Interviewer: What is the target, and where does the binder sit?

Designer: It is cytochrome c oxidase assembly factor 5 from Mucoromycota, possibly just one domain. The site spans helices and a loop, mixing hydrophobic and charged side chains. All structures and outcomes here are computed, not measured.

Interviewer: The target sequence is: MPSSCKEIRQELIDCMLKSKCVLKGNTIKECFQSEHKDDVPEECHSIRKSFAECRRGMIDPRMRFRGNKTQ

The starting design, a 93-residue minibinder, is: SYEQEAREILRRYAARYERASSPGERERVLDAMGAELGALAERVEAISPARVRVVLNAALEVAKGIEDPETREMMARVVRTVLLQHDLDMMNQ

Predicted structure:
């Protein structure tokens, strides 16, 4: 796993460590299901999405901007 | 048993944490603890992934019984960190 994804993974872990869901003893998989939505801060969901995107792009250098795109 | 091994790891690192004389030494203790519990979790996973959580929870229960609040919190945090790392690896996206 690339070192940049490793940092995002650690951010997710740090966020989840403070969540009511994890403190109640649930698995991380359980915490991201709809029945635990109120026990997981919205920030943790955002970090999870960033982590998933990082893993998806670790073979493809998505850091390169391909002209003609906005911004 | 793997549960007893996890409990022994927890007790050993809790003692080292309390004896540490500087923040840097404490950080190194926590890092070493995480590495050792992580290695144990990998060995348990090779036998039965479902047992990893049971084994690490045995260590977590020992941590919850620690009298010193700072040591209790930090030991529990390391165990939960290893649990979460394992959970993320098992999710596979």
């Amino acid at each position: 796993m690339p070192s940049s994804c490793k940092e995002i993974r650690q951010e997710l872990i740090d966020c989840m460590l403070k969540s009511k869901c994890v403190l109640k003893g649930n698995t991380i998989k359980e915490c991201f299901q709809s029945e635990h939505k109120d026990d997981v801060p919205e920030e943790c969901h955002s970090i999870r999405k960033s982590f998933a995107e990082c893993r998806r792009g670790m073979i493809d250098p998505r850091m390169r901007f391909r002209g003609n795109k906005t911004q | 048993s793997y549960e007893q091994e996890a409990r022994e790891i927890l007790r050993r690192y809790a003692a080292r944490y309390e004896r540490a004389s500087s923040p840097g030494e404490r950080e190194r203790v926590l890092d070493a603890m995480g590495a050792e519990l992580g290695a144990l979790a990998e060995r348990v996973e090779a036998i039965s992934p479902a047992r990893v959580r049971v084994v690490l929870n045995a260590a977590l229960e020992v941590a919850k019984g620690i009298e010193d609040p700072e040591t209790r919190e930090m030991m529990a945090r390391v165990v939960r960190t290893v649990l979460l790392q394992h959970d993320l690896d098992m999710m596979n996206q």

We call the best design so far the template, and edits always refer to the binder. First come p.Arg53Asn and p.Asp87Tyr together. Arg53, in helix 3, touches target Thr27 and hydrogen-bonds to the Gly25 backbone. Asp87, in helix 4, touches target Thr27 and Ile28, hydrogen-bonding to the latter's backbone. Does this variant bind worse?

Designer: Yes, it is predicted to be far worse, with no reliable placement on the target. Losing those hydrogen bonds may be responsible, but the edits' effects can't be separated.

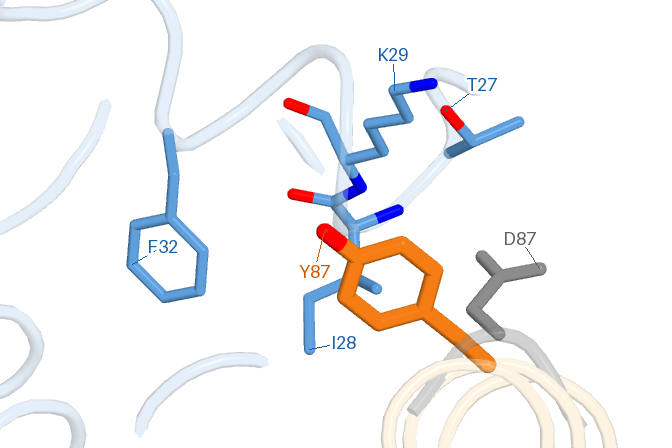
Edit p.Asp87Tyr overlaid on the template's pose, with the old side chain gray, the new one orange, and target Thr27, Ile28, Lys29 and Phe32 blue. Only one of the repeated predictions is pictured each time, with dashes for its possible hydrogen bonds; a bond that most other predictions lack is treated as absent in the text.

Interviewer: Binder Asp89, in helix 4, forms a salt bridge with target Arg9. Does p.Asp89Pro hurt binding?

Designer: No, predicted binding is essentially unchanged, and the template stays. The proline's backbone hydrogen-bonds to target Arg55, and neighbouring contacts shift, with binder Leu88 leaving target Ile13 and reaching Phe51. That rearrangement may offset the lost salt bridge.

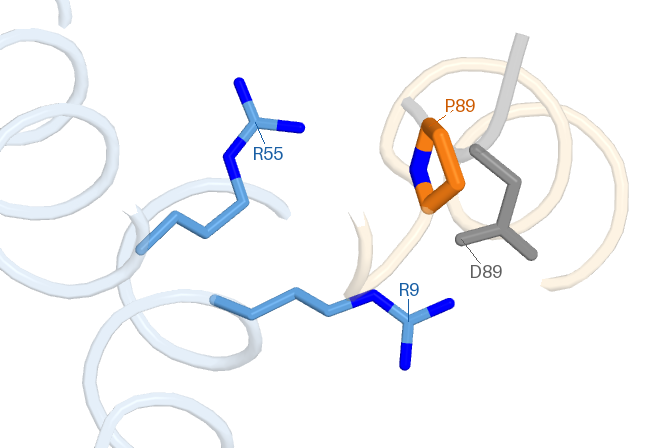
Edit p.Asp89Pro with target Arg9 and Arg55.

Interviewer: A turn earlier, binder Gln85 touches target Ile13, and its backbone hydrogen-bonds to target Arg9. What's the verdict on p.Gln85Met?

Designer: Unfavourable, with weaker predicted binding. Methionine keeps both contacts and adds packing against Arg9, so the contacts don't explain the loss.

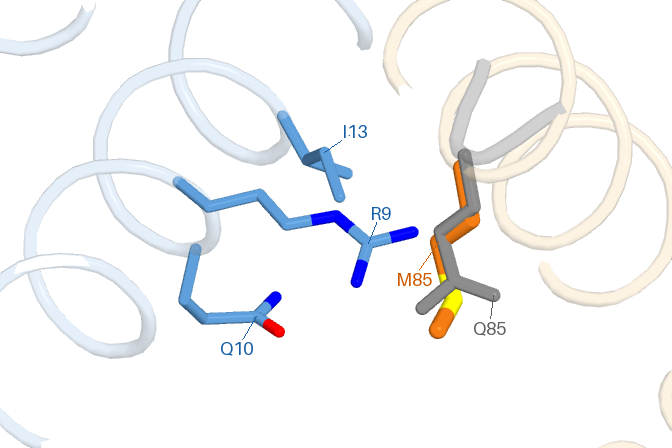
Edit p.Gln85Met with target Arg9, Gln10 and Ile13.

Interviewer: Binder Thr81, also in helix 4, only grazes target Ile13 and Leu17. True or false: the p.Thr81Phe variant and the template bind about equally?

Designer: False; the variant is predicted to bind worse. The ring does rest against both residues, but its bulk may fit awkwardly between the helices. More hydrophobic contact need not mean a better fit.

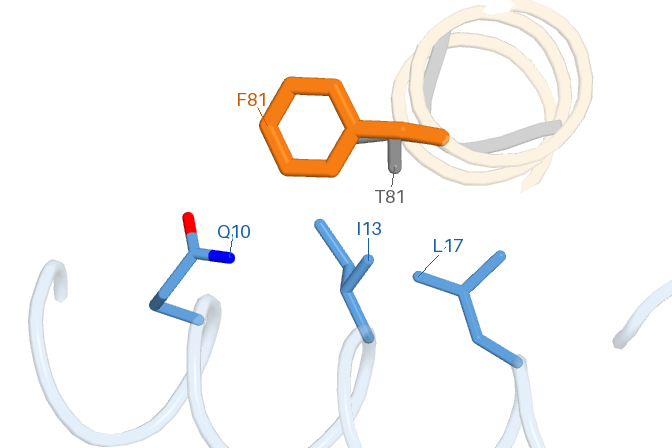
Edit p.Thr81Phe with target Gln10, Ile13 and Leu17.

Interviewer: Binder Leu84, in helix 4, nestles among target Ile13, Met16, Leu17, Val22 and Ile28. Does binding get worse or better with p.Leu84Phe?

Designer: Far worse, the prediction says, and no dependable bound arrangement emerges. This hydrophobic pocket probably suits leucine's branched shape and can't accommodate a larger, flat ring.

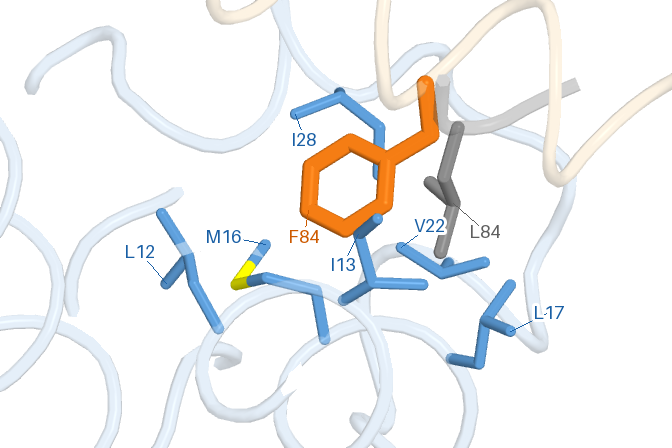
Edit p.Leu84Phe among target Leu12, Ile13, Met16, Leu17, Val22 and Ile28.

Interviewer: In helix 4, binder Arg80 brushes target Leu17, Val22 and Leu23, while binder Asp89 pairs with target Arg9. Is a variant with p.Arg80Val and p.Asp89Glu worse than the template?

Designer: Yes, its computed binding is far worse, and its position is uncertain. Valine has less reach than arginine and favours helices less, while glutamate moves the charge outward. Either edit, or both, could be responsible.

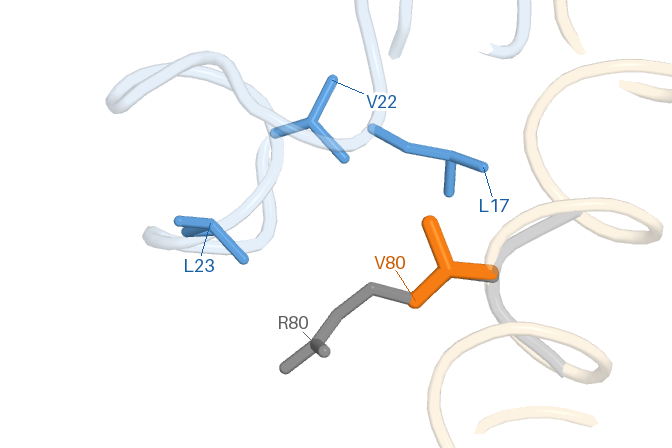
Edit p.Arg80Val overlaid on the template's pose, with target Leu17, Val22 and Leu23.

Interviewer: Binder Asn92, near the end of helix 4, hardly reaches target Arg55. Does p.Asn92Tyr hurt?

Designer: No, it is predicted to help, and this variant becomes the template. Tyrosine lies against target Phe51 and Arg55, and its backbone hydrogen-bonds to Arg55. Binder Met91 also shifts from target Ile28 to Phe32. Aromatic rings pack well against both phenylalanine and arginine, which plausibly explains the gain.

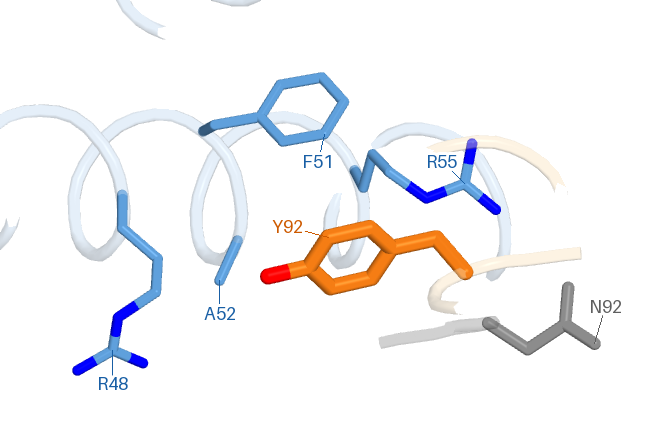
Edit p.Asn92Tyr with target Arg48, Phe51, Ala52 and Arg55.

Interviewer: With that tyrosine against target Phe51 and Arg55, what's the verdict on p.Tyr92Trp?

Designer: Unfavourable: modelled binding weakens. Tryptophan keeps those contacts and adds target Ala52, while binder Met91 slips from target Phe32 back to Ile28. The larger ring may sit less comfortably, though the contacts give no clear cause.

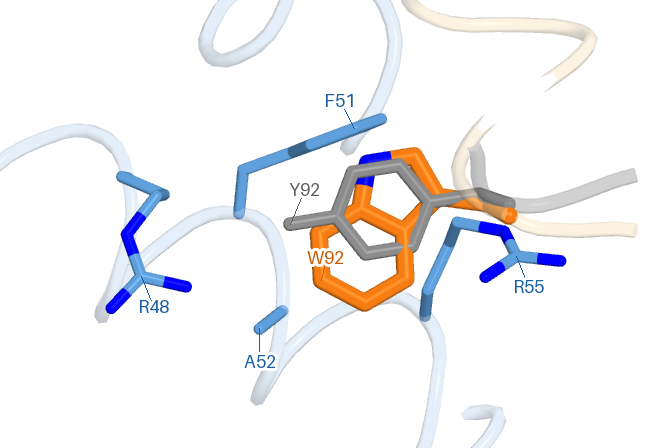
Edit p.Tyr92Trp with target Arg48, Phe51, Ala52 and Arg55.

Interviewer: Binder Asp87 touches target Thr27 and Ile28 and hydrogen-bonds to the Ile28 backbone. True or false: p.Asp87Leu leaves binding about the same?

Designer: False; predicted binding is far worse, with no trustworthy pose. A carboxylate can accept a hydrogen bond from a backbone NH, and leucine's side chain cannot. That bond probably anchors the helix, which also fits the earlier variant carrying tyrosine here.

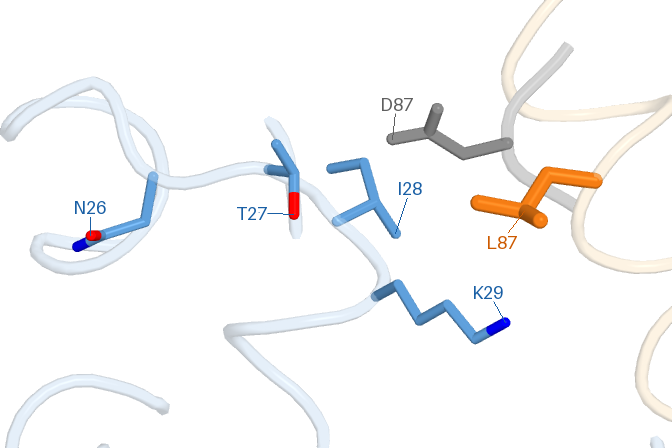
Edit p.Asp87Leu with target Asn26, Thr27, Ile28 and Lys29.

Interviewer: Binder Met91, in helix 4, rests on target Lys29 and Phe32. Is binding worse or better with p.Met91Gln?

Designer: Most likely worse, by the prediction. Glutamine only skims target Ile28 and Lys29. Elsewhere, binder Tyr92 gains target Ala52, and binder Arg80 loses its packing against target Leu23. A polar amide seems a poor substitute for methionine on this nonpolar patch.

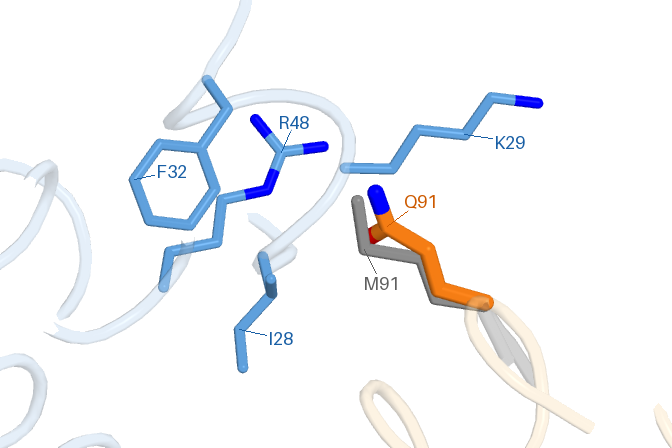
Edit p.Met91Gln with target Ile28, Lys29, Phe32 and Arg48.

Interviewer: Binder Met33, in helix 2, has no lasting target contact. Binder Gln85 now leans on target Arg9 and still bonds to it through its own backbone. Is the variant with p.Met33Gly and p.Gln85Asn worse?

Designer: No, it is predicted to be better, and both edits enter the template. Asparagine keeps the backbone bond and adds a side-chain hydrogen bond to Arg9. Binder Leu88 also gains contact with that arginine, while binder Met91 loses target Phe32. The shorter amide may be better placed, but Gly33, though still off the interface, could contribute through the fold.

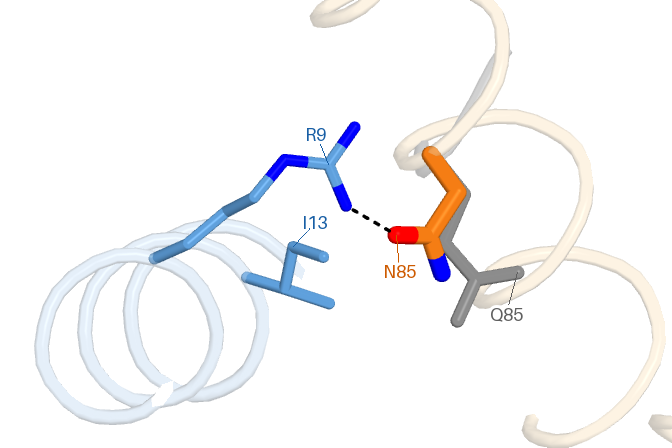
Edit p.Gln85Asn with target Arg9 and Ile13.

Interviewer: Binder Arg77, in helix 4, lightly touches target Asp14 and Leu17. Does p.Arg77Lys hurt?

Designer: No, expected binding is essentially unchanged, so arginine stays. Lysine settles against Leu17, while binder Arg53 loses its hydrogen bond to target Gly25. These changes may cancel, or both may matter little.

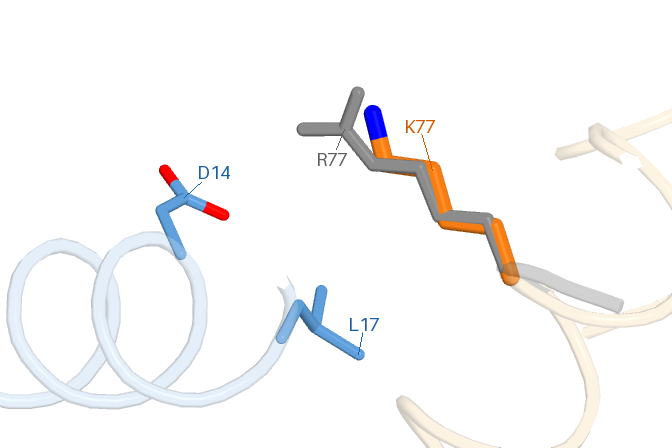
Edit p.Arg77Lys with target Asp14 and Leu17.

Interviewer: And the verdict on p.Arg77Met, which removes the charge beside those same target residues?

Designer: Neutral in the prediction, and the template stays. Methionine just grazes target Leu17, and binder Met91 regains target Phe32. This peripheral position apparently doesn't need a positive charge.

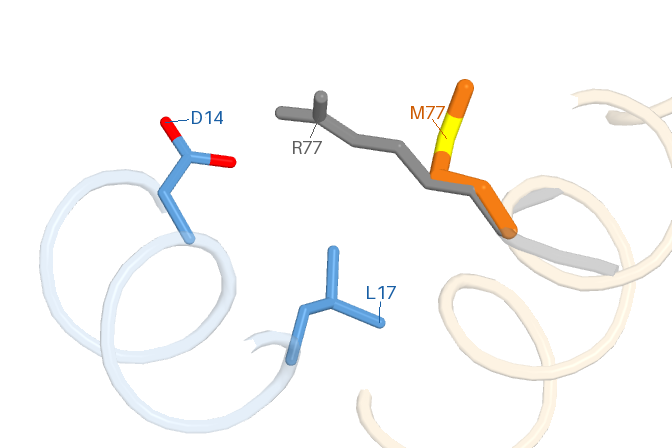
Edit p.Arg77Met with target Asp14 and Leu17.

Interviewer: The edit p.Tyr92Asn restores the starting residue where tyrosine meets target Phe51 and Arg55. True or false: variant and template bind about equally?

Designer: False; computed binding is worse. Asparagine touches Arg55 and hydrogen-bonds to it, but loses Phe51. This reversal supports the idea that tyrosine's value lies in its ring packing.

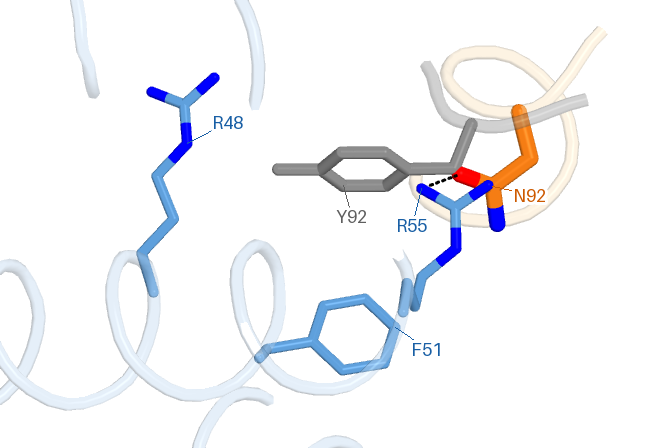
Edit p.Tyr92Asn with target Arg48, Phe51 and Arg55.

Interviewer: Binder Val82, in helix 4, makes no persistent contact with the target. Does binding get worse or better with p.Val82Ala?

Designer: Better, according to the prediction, and the edit is carried forward. Alanine also stays off the interface, though binder Arg77 now rests against target Leu17. Alanine favours helices more than valine does, so it may steady helix 4 or adjust its seating.

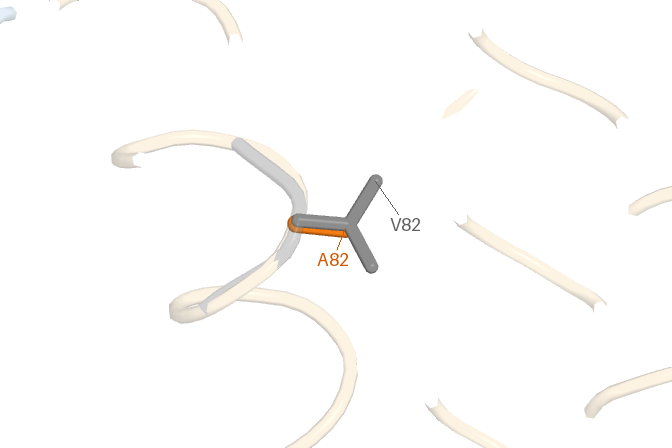
Edit p.Val82Ala, with no target residue close enough to be drawn.

Interviewer: Binder Asp87 still holds target Thr27 and Ile28, and binder Asp89 pairs with target Arg9. Is a variant combining p.Asp87Leu and p.Asp89Glu worse?

Designer: Yes, predicted binding is far worse, and no convincing complex emerges. Leucine at 87 has that effect alone in an earlier template, so the lost hydrogen bond could suffice. Glutamate at 89 never appears alone, leaving its own effect unknown.

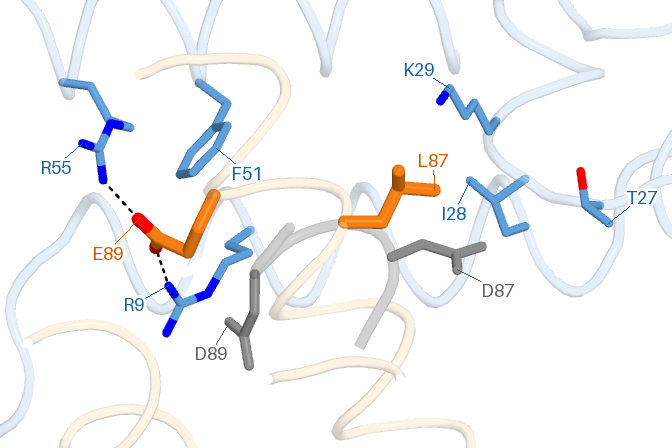
Edits p.Asp87Leu and p.Asp89Glu with target Arg9, Thr27, Ile28, Lys29, Phe51 and Arg55.

Interviewer: Which design comes out best overall?

Designer: The one carrying p.Met33Gly, p.Val82Ala, p.Gln85Asn and p.Asn92Tyr. It is predicted to bind far better than the start, with a confidently modelled interface.

Its sequence is: SYEQEAREILRRYAARYERASSPGERERVLDAGGAELGALAERVEAISPARVRVVLNAALEVAKGIEDPETREMMARVVRTALLNHDLDMMYQ

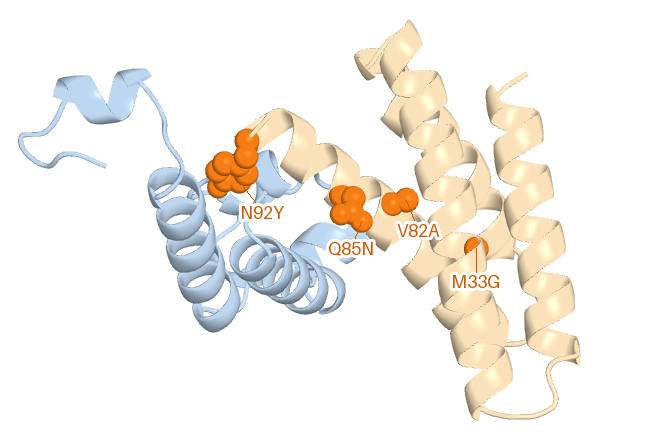
The whole final complex, with the target pale blue, the binder pale orange and side chains that differ from the start as orange spheres.

Interviewer: So what does this target want from a binder?

Designer: The predictions favour a helix with two closely matched anchors: leucine at 84, in the pocket of target Ile13, Met16, Leu17, Val22 and Ile28, and aspartate at 87, hydrogen-bonding to the target's Ile28 backbone. Toward the helix end, they favour nonpolar methionine at 91, against target Lys29 and Phe32, and tyrosine at 92, against target Phe51 and Arg55.

Beside target Arg9, a polar amide at 85 looks preferable, although asparagine's gain comes only alongside glycine at 33. Away from the interface, alanine is favoured over valine at 82. Binder Leu88, Arg53 and Arg80 also make contacts, but no variant isolates their worth. Position 77 tolerates other long side chains, and the salt bridge at 89 seems dispensable, at least with proline there.

The predictions argue against phenylalanine at 81 or 84, a hydrophobic replacement at 87, methionine at 85, glutamine at 91, and either a small amide or the larger tryptophan at 92. Added contact alone is a poor guide: each side chain's size and polarity need to suit the patch it faces.